Nanobody variants against ribosomal RNA small subunit methyltransferase G

Target, ribosomal RNA small subunit methyltransferase G from Actinomycetota: MLRGEGELRGLIGPREQSRLWERHLLNSAAVVQHLPSTGLIVDVGSGAGLPGVVIAAMLPDAEVVLLEPMERRTQWLEEVVSTLGLTNARVERGRAEEYDGVLEADVVTARAVAATEKLARWCLPLLRPGGQLVALKGSSAAKELESAKYVLRKLGGDAGEVLDAPTIEGVDSTTVVRVMLKTVR

Starting nanobody (numbered sequentially, like the target): QVQLQESGGGLVQAGGSLRLSCAASGRTFSIDIMGWFRQAPGKEREFVAAIDVVLGFTYDADSVKGRFAISRDNAKNTVYLQMNSLKPEDTAVYYCAADNLNQDIDSTEEWTYWGQGTQVTVSS

Computed backbone of the complex, before any changes:
């Protein structure tokens, strides 16, 4: 059982159907299994805190930045971080492109319906050389990676790969994608 | 895939009211924000209102603040735009939009899914 899961369910549950909440937690855990346990992790477009809050709770030795442009969402995220006692997390208000070259993250995470090339344009510039984008995507993720090949390369990323994800009945966002940023130039 | 279907448009006198509906179907689990844009003849599509369907926060364009109210019914995967005190300049095609990762709610490029639009005509 995740540490703090009960407290997080209490904060979010009234606003979300309980079955959908369980799906959100399982999808977030699928991302965590592919992440380093230390270093700087940036969750782009953190929203209600998925997967970023779950990452911070499960990886206490990592530093997690919850990056969110909308003020009311950042106020919500501050409340979640405080209530759960997540000393390894901080909230940053802003759009991803405002942090281009500023964060030099080891990992960027996101949960996005947007096309992979659009997501890569937002996220890859936040990485240090050798860092990685690890994202929750829909079932067409493999096809999207193929389509994004040239854009990923132009942004300094590799071709990307689909990672193992938990087997969840009917949950559409179970696919995890990784794109590595090159270590040179 | 998510499909969005608008309804509730029509002809109304200035000062009147309409309520637009947008029903989402398909993989709606992946949608965190829904909203409305509008496009008047000869103009760019512009933001009207949005609602975070997970957290319930609402956002309004200045031009409609106090007159339009966005709301949701998550059991039906539907959002509503209540439009009151309508003016002739509110005449437009109104489009529903949806996304989960949105860096700029005012920008049409930030929205992944779109409906077909519903016409609202406000006569003077």
């Amino acid at each position: 059982m995740l540490r703090g899961e009960g407290e997080l369910r209490g904060l979010i549950g009234p606003r979300e159907q309980s079955r959908l909440w369980e799906r959100h937690l399982l999808n977030s855990a699928a991302v965590v299994q592919h992440l380093p346990s230390t270093g700087l992790i940036v969750d782009v477009g953190s929203g209600a805190g998925l997967p970023g809050v779950v990452i911070a709770a499960m990886l206490p030795d990592a530093e997690v930045v919850l990056l969110e442009p909308m003020e009311r969402r950042t106020q919500w995220l501050e409340e979640v971080v405080s209530t759960l006692g997540l000393t390894n997390a901080r909230v940053e208000r802003g759009r991803a492109e405002e942090y281009d070259g500023v964060l030099e993250a080891d990992v960027v995470t996101a949960r996005a319906v947007a096309a992979t090339e659009k997501l890569a344009r937002w996220c890859l510039p936040l990485l240090r050389p050798g860092g990685q984008l690890v994202a929750l995507k829909g079932s067409s993720a493999a096809k999207e990676l193929e389509s994004a090949k040239y854009v990923l390369r132009k942004l300094g990323g590799d071709a990307g790969e689909v990672l193992d994800a938990p087997t969840i009945e009917g949950v559409d966002s179970t696919t995890v994608v990784r794109v590595m940023l090159k270590t040179v130039r | 895939q998510v499909q969005l279907q608008e309804s509730g448009g029509g002809l109304v006198q200035a000062g009147g009211s309409l309520r637009l509906s947008c029903a989402a179907s398909g993989r709606t689990f992946s949608i965190d924000i829904m909203g409305w844009f509008r496009q008047a003849p000869g103009k760019e599509r512009e933001f009207v209102a949005a609602i975070d369907v997970v957290l319930g926060f609402t956002y309004d364009a200045d031009s409609v603040k106090g007159r339009f109210a966005i709301s949701r019914d998550n059991a039906k995967n539907t959002v509503y735009l209540q439009m009151n005190s309508l003016k002739p300049e509110d005449t437009a095609v109104y489009y529903c939009a949806a996304d989960n990762l949105n860096q700029d709610i005012d920008s049409t490029e930030e929205w992944t899914y779109w409906g077909q639009g519903t016409q609202v005509t406000v006569s003077s």

All structures here are computed models, and all binding outcomes are predictions drawn from them, not measurements.

1. The binder received methionine in place of Val54 in CDR2, with valine in place of Asn100 and methionine in place of Leu101 in CDR3. We expected this variant to bind more strongly than the starting design. Val54 had only grazed the target, whereas Met54 lay against its Leu20, Trp21, His24 and Ala48 and added backbone hydrogen bonds. Val100 gave up hydrogen bonds to the target's backbone, while Met101 stayed against the target's Val44, Gly45 and Trp122. Better hydrophobic filling was a plausible cause, though no substitution was isolated. All three entered the working design.

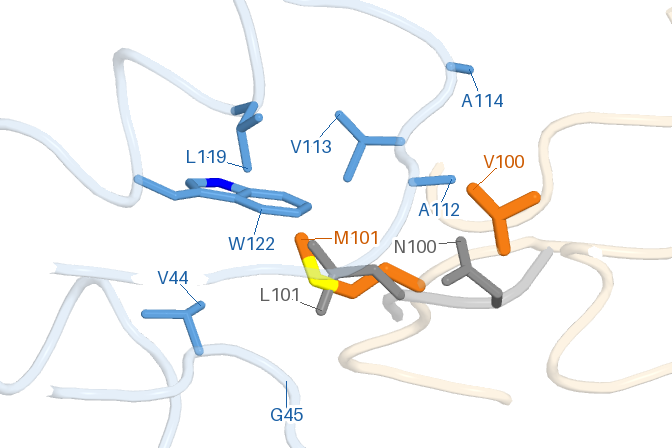
Methionine in place of Leu101 and valine in place of Asn100 near the target's Val44, Val113 and Trp122, with old side chains gray, new ones orange and target residues blue. Dashes in these pictures mark polar contacts in a single prediction; the discussion ignores those that don't recur across predictions.

2. With threonine in place of Ser30 in CDR1, the prediction looked like a wash. The serine's backbone had hydrogen-bonded to the target's Arg111, while threonine held no lasting contact. That bond apparently mattered little, and the working design kept serine.

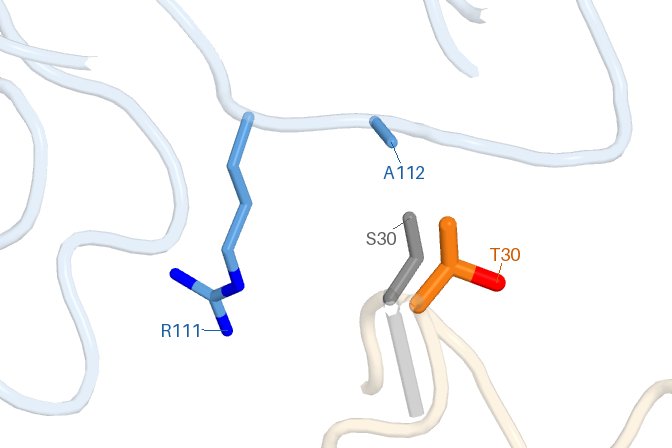
Threonine in place of Ser30, with the target's Arg111 and Ala112.

3. What alanine in place of Leu55 in CDR2 did to predicted binding was reduce it sharply. Leucine had nestled against the target's Trp21, Ala48 and Trp76, and alanine kept none of these contacts. A lone methyl group was presumably too short to fill the space by the tryptophans. Leu55 stayed.

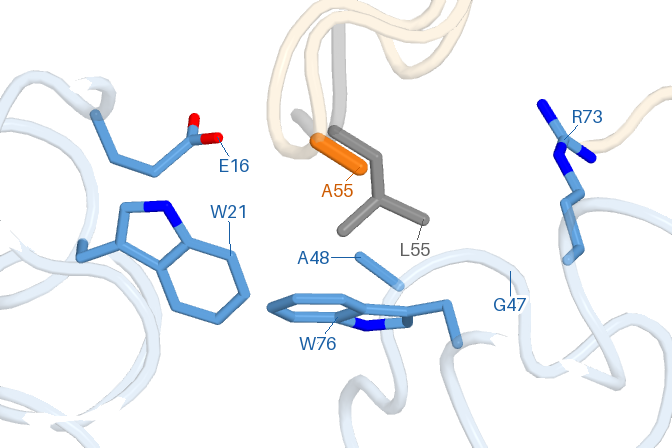
Alanine in place of Leu55, with the target's Trp21, Ala48 and Trp76.

4. When we put arginine in place of Gln103 in CDR3, predicted binding went up. Glutamine had hydrogen-bonded to the target's Arg95, Ala96 and Glu97. Arginine kept contact with the target's Pro69 and Arg95, reached its Trp122 and formed a salt bridge with its Glu97. The charge pairing seemed to outweigh any repulsion from Arg95. Arg103 joined the working design.

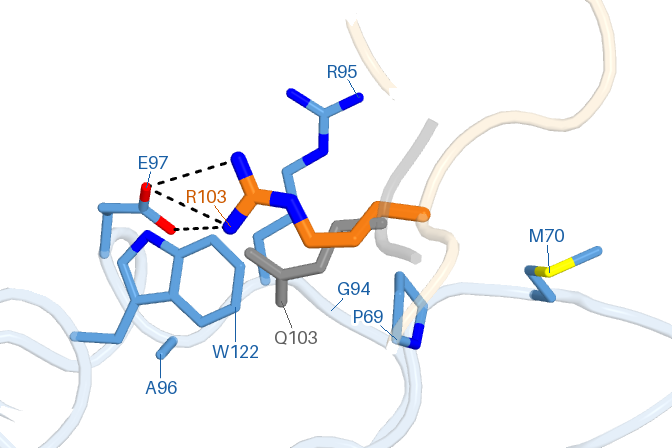
Arginine in place of Gln103, with the target's Pro69, Arg95, Glu97 and Trp122.

5. For the CDR3 variant with glutamate in place of Val100, aspartate in place of Glu110 and asparagine in place of Thr112, we expected binding on par with the working design's. Glu100 kept valine's contacts with the target's Val113 and Ala114 and added a backbone hydrogen bond to its Arg111. Asn112 gained a hydrogen bond to the target's Lys118, while Asp110, like the glutamate before it, only brushed the target's Arg95. The new bonds brought no evident benefit, and nothing was carried forward.

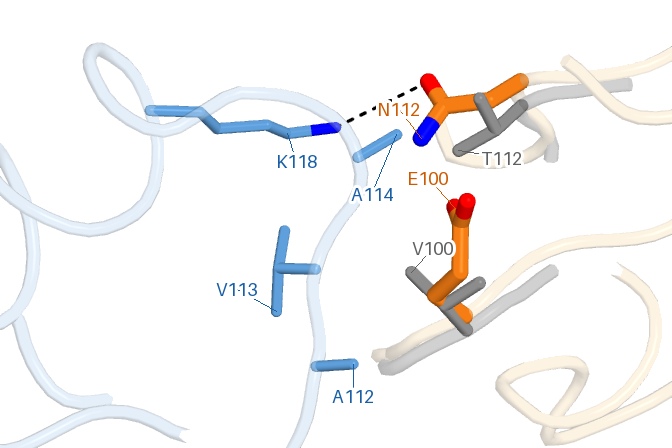
Glutamate in place of Val100 and asparagine in place of Thr112, with the target's Val113, Ala114 and Lys118.

6. Phenylalanine in place of Leu55, alanine in place of Val100 and leucine in place of Tyr113 together looked like a large step backward in the prediction. Phe55 still met the target's Trp21, Ala48 and Trp76 but lost its Arg15. Ala100 traded the target's Val113 and Ala114 for Ala112, and binder position 113 had little contact either way. The binder's Phe29 also left the target's Leu20 and Arg23. The rigid ring at 55 may have fitted poorly, but the blame could not be assigned. We dropped the variant.

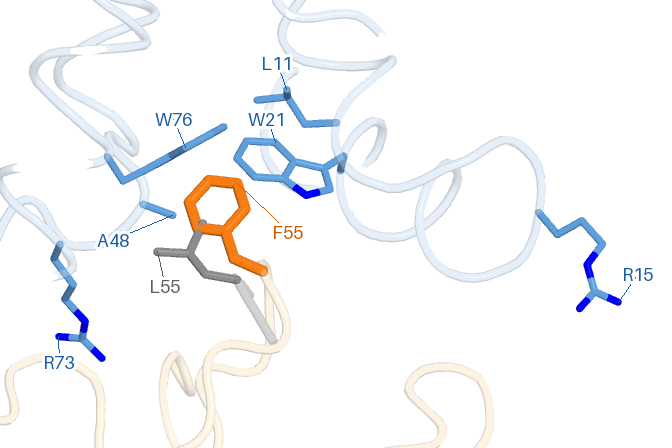
Phenylalanine in place of Leu55, with the target's Arg15, Trp21 and Trp76.

7. What threonine in place of Met54, glycine in place of Leu55 and histidine in place of Asn102 did was lower predicted binding drastically. Modeling gave no reliable placement for this binder, so its new contacts could not be read. Asn102 had been peripheral, but Met54 and Leu55 had covered the hydrophobic patch around the target's Trp21. Shrinking both probably removed an anchor. The working design stood.

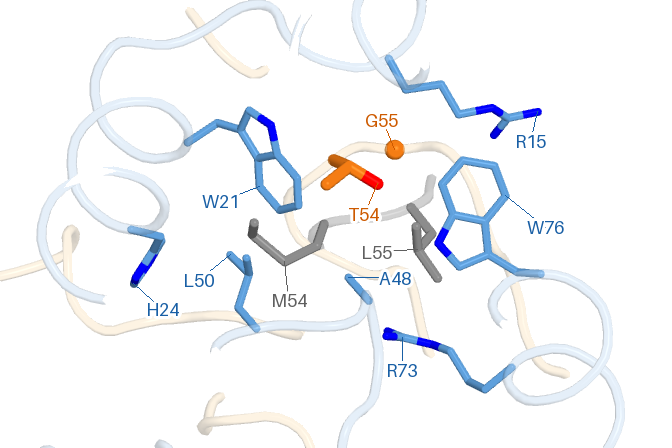
Threonine in place of Met54 and glycine in place of Leu55, with the target's Trp21, His24 and Trp76.

8. When we put glycine in place of Phe29, tyrosine in place of Asp52 and tyrosine in place of Phe57, predicted binding fell steeply. Phe29 in CDR1 had rested on the target's helical Leu20, Arg23, His24 and Asn27, which glycine all but abandoned. In CDR2, Tyr52 touched the target's Arg73 but could not replace aspartate's salt bridge to it, and Tyr57 kept the target's Arg72 while losing its Trp76. Any of these losses could have contributed, and we kept none of the substitutions.

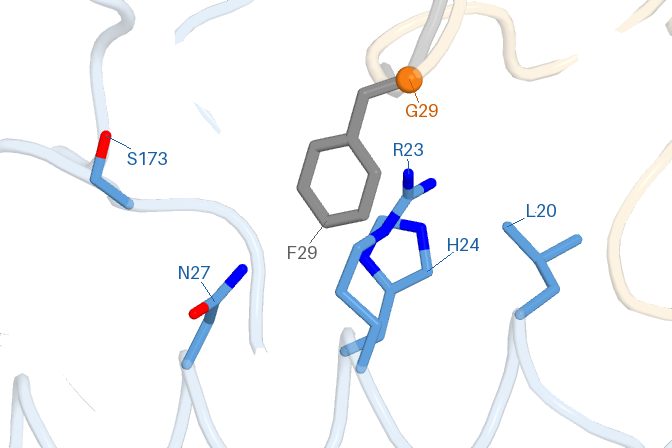
Glycine in place of Phe29, with the target's Leu20, Arg23, His24 and Asn27.

9. For the variant with valine in place of Met54, we expected weaker binding than the working design's. Valine still touched the target's Trp21 and Ala48, but lost its Leu20 and His24 and the backbone hydrogen bond to Trp21. This lone reversion suggested that methionine's reach had contributed to the gain in variant 1. Met54 stayed.

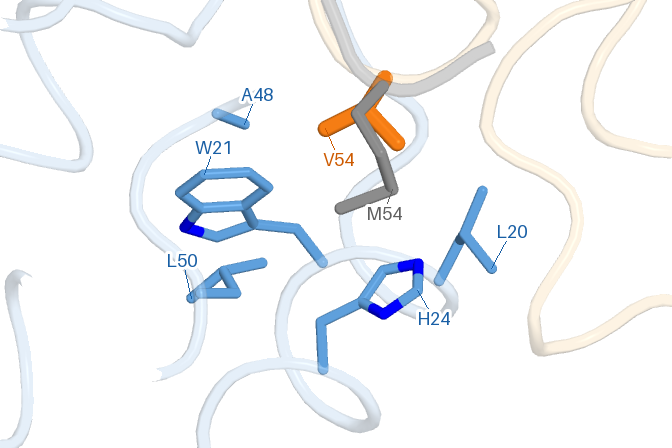
Valine in place of Met54, with the target's Leu20, Trp21, His24 and Ala48.

10. Glutamate in place of Val100, aspartate in place of Glu110 and tyrosine in place of Trp111 looked like an improvement in the prediction. Glu100 retained contact with the target's Val113 and Ala114, and now hydrogen-bonded to Arg111 and the Ala114 backbone in that loop. Asp110 turned a glancing contact with the target's Arg95 into a salt bridge. Neither residue at binder position 111 held a steady contact. Variant 5 had shared both acidic substitutions without benefit, so Tyr111 may have helped indirectly, or Asn112 may have offset a gain there. All three substitutions entered the working design.

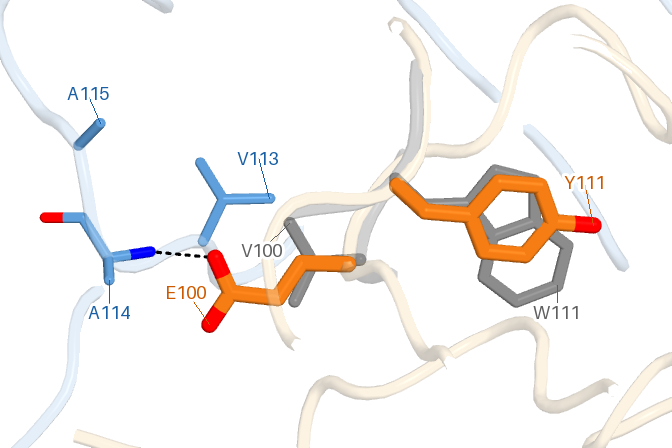
Glutamate in place of Val100 and tyrosine in place of Trp111, with the target's Val113, Ala114 and Ala115.

11. What tyrosine in place of Arg27, tryptophan in place of Phe57 and phenylalanine in place of Arg103 did to predicted binding was cut it severely. Arg27 in CDR1 had paired with the target's Glu144, and Arg103 with its Glu97. The rings lost both salt bridges, although Tyr27 found the target's Ala112 and Asp172, and Phe103 still met its Trp122. Trp57 extended contact from the target's Arg72 to its Arg73 and Trp76, both near the binder's Leu55, which lost Arg73. Extra aromatic surface apparently could not make up for the lost charge pairs. We discarded the variant.

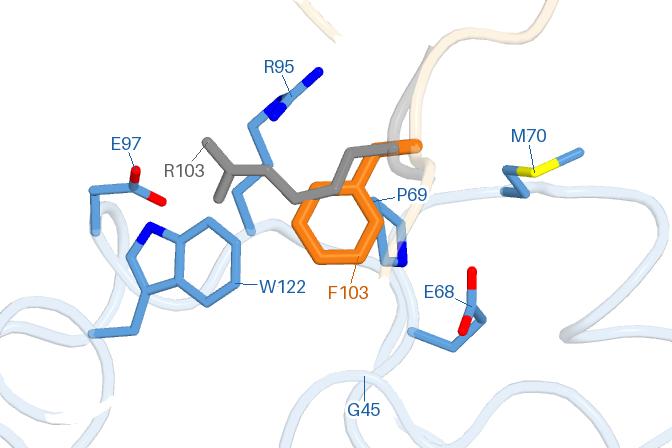
Phenylalanine in place of Arg103, with the target's Pro69, Arg95, Glu97 and Trp122.

12. When we put glycine in place of Ser30, glutamine in place of Arg103 and serine in place of Asp106, predicted binding went down. Gly30 lost the target's Ala112, and binder position 106 had no steady contact before or after. Gln103 hydrogen-bonded to the backbone of the target's Ala96 but gave up the Glu97 salt bridge, and the binder's Asp110 lost its pairing with the target's Arg95. Weaker electrostatics seemed a likely cause. The working design was unchanged.

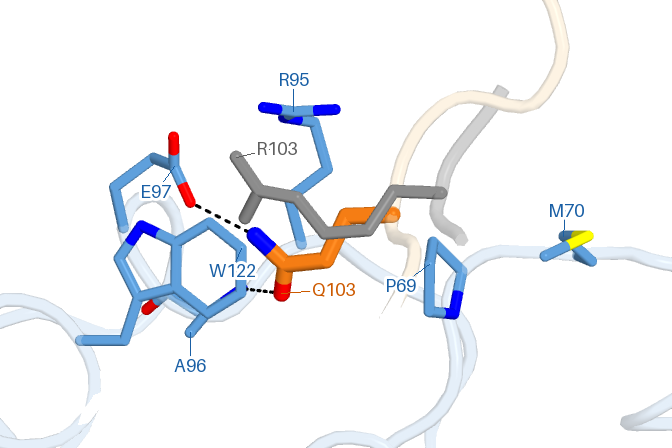
Glutamine in place of Arg103, with the target's Arg95, Ala96 and Glu97.

13. For glutamine in place of Arg103 alone, we expected binding weaker than the working design's. Glutamine preserved contact with the target's Pro69, Arg95 and Trp122, yet the salt bridges to its Glu97 and, from the binder's Asp110, to its Arg95 again disappeared. Together with variant 4, this pointed to charge as arginine's advantage. Arg103 stayed.

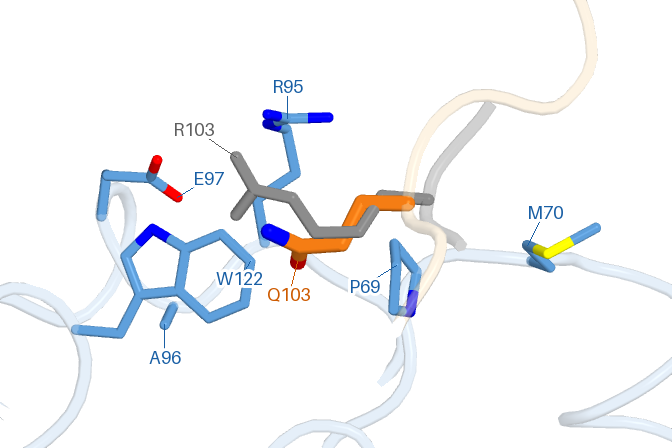
Glutamine in place of Arg103, with the target's Pro69, Glu97 and Trp122.

14. Tyrosine in place of Phe29, arginine in place of Thr58 and threonine in place of Asp104 looked like a step backward in the prediction. Tyr29 kept phenylalanine's contacts and added hydrogen bonds to the target's His24 and Asn27. Arg58 preserved the backbone bond to the target's Arg72, and binder position 104 remained marginal. These contacts did not explain the decline, though elsewhere the binder's Met101 lost the target's Arg111 and its Ser30 lost the target's Ala112. We did not keep the variant.

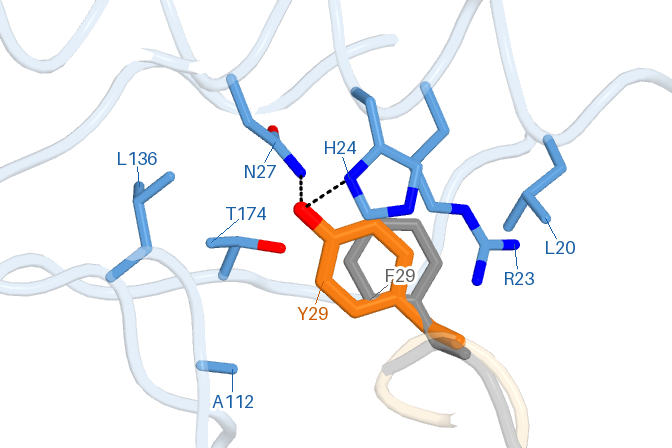
Tyrosine in place of Phe29, with the target's Leu20, Arg23, His24 and Asn27.

15. What glutamine in place of Arg27, histidine in place of Phe29 and tyrosine in place of Arg103 did was reduce predicted binding. Gln27 exchanged bonds to the target's Ser140 and Glu144 for a hydrogen bond to its Ser139. The smaller, more polar His29 kept the target's Arg23 but lost its Leu20. Tyr103 fitted against the target's Pro69, Arg95 and Trp122 without pairing with its Glu97. Lost charge and thinner packing may both have mattered. Nothing was carried forward.

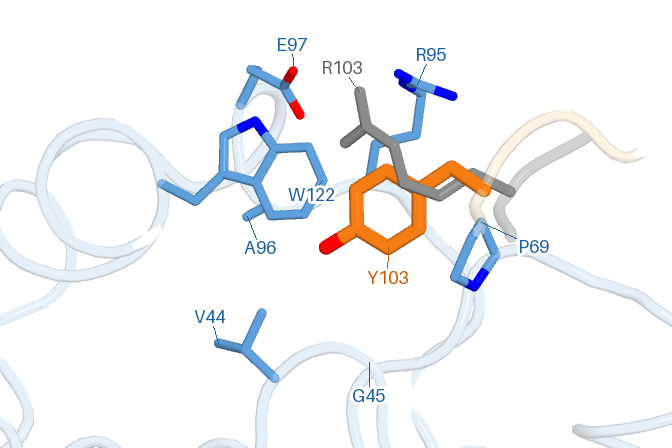
Tyrosine in place of Arg103, with the target's Pro69, Arg95, Glu97 and Trp122.

16. When we put arginine in place of Leu55, asparagine in place of Arg103 and leucine in place of Ile105, predicted binding dropped sharply. No dependable bound arrangement emerged, so any explanation rested on the old contacts. Arg55 brought positive charge to a hydrophobic site flanked by the target's Arg15 and Arg73, and Asn103 lacked the charge to pair with its Glu97. Ile105 had touched the target's Met70, and its replacement was the mildest chemically. We set the variant aside.

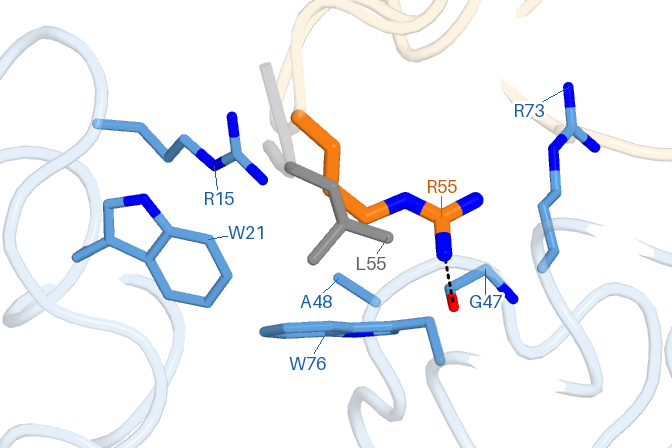
Arginine in place of Leu55, with the target's Arg15, Trp21, Arg73 and Trp76.

17. For tyrosine in place of Leu55, serine in place of Asp104 and glutamate in place of Asp110, we expected much weaker binding than the working design's. Tyr55 hydrogen-bonded to the backbone of the target's Gly47 but lost its Trp21 and Arg15. The binder shifted, and its Phe29 came away from the target's Leu20, Arg23 and His24. Glu110 kept the salt bridge to the target's Arg95 and Ser104 remained marginal, which made the bulky ring the likeliest cause. We rejected the variant.

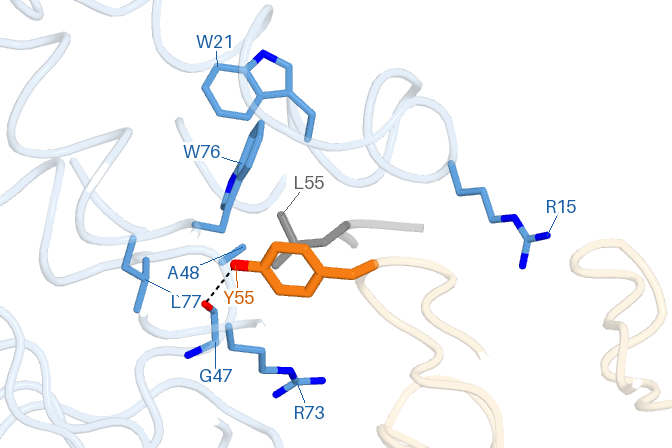
Tyrosine in place of Leu55, with the target's Trp21, Gly47, Arg73 and Trp76.

The best design was variant 10, carrying Met54, Glu100, Met101, Arg103, Asp110 and Tyr111. Its interface was modeled with confidence, and it was predicted to bind far better than the starting nanobody.

Final sequence: QVQLQESGGGLVQAGGSLRLSCAASGRTFSIDIMGWFRQAPGKEREFVAAIDVMLGFTYDADSVKGRFAISRDNAKNTVYLQMNSLKPEDTAVYYCAADEMNRDIDSTEDYTYWGQGTQVTVSS

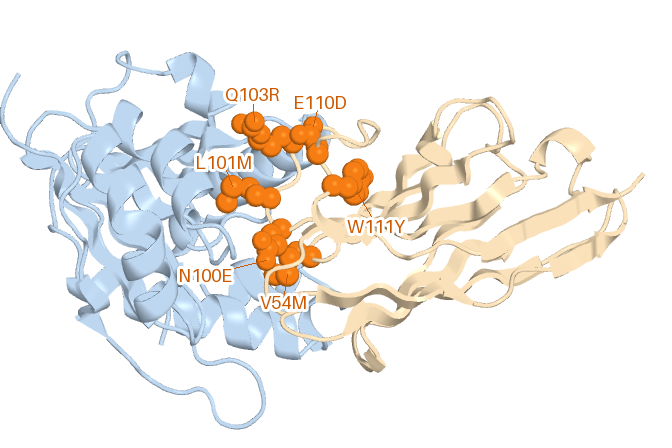
The final complex, with the target pale blue, the binder pale orange and side chains that differ from the start as orange spheres.

The predictions favored a binder that filled the target's hydrophobic patch around Trp21, Ala48 and Trp76, using leucine at binder position 55 and a long, flexible methionine at 54. Every variant that replaced Leu55, whether with a small, aromatic or charged residue, fared far worse, though only alanine was tested alone. Phenylalanine at binder position 29 covered the target's Leu20, Arg23 and His24, while Met101 lay by the target's Gly45 and Trp122.

Around these contacts, the predictions favored complementary charges. The clearest case was arginine at binder position 103, facing the target's Glu97. The best design also paired its Arg27 with the target's Glu144, its Asp32 and Asp52 with the target's Arg73, and its Asp110 with the target's Arg95, while its Glu100 hydrogen-bonded along the target loop from Arg111 to Ala114. None of those was tested alone. The changes to avoid were shortening the side chains at binder positions 54 and 55, forcing a ring or charge into 55, and trading salt bridges for neutral contacts. Extra hydrogen bonds or aromatic surface did not by themselves signal better predicted binding.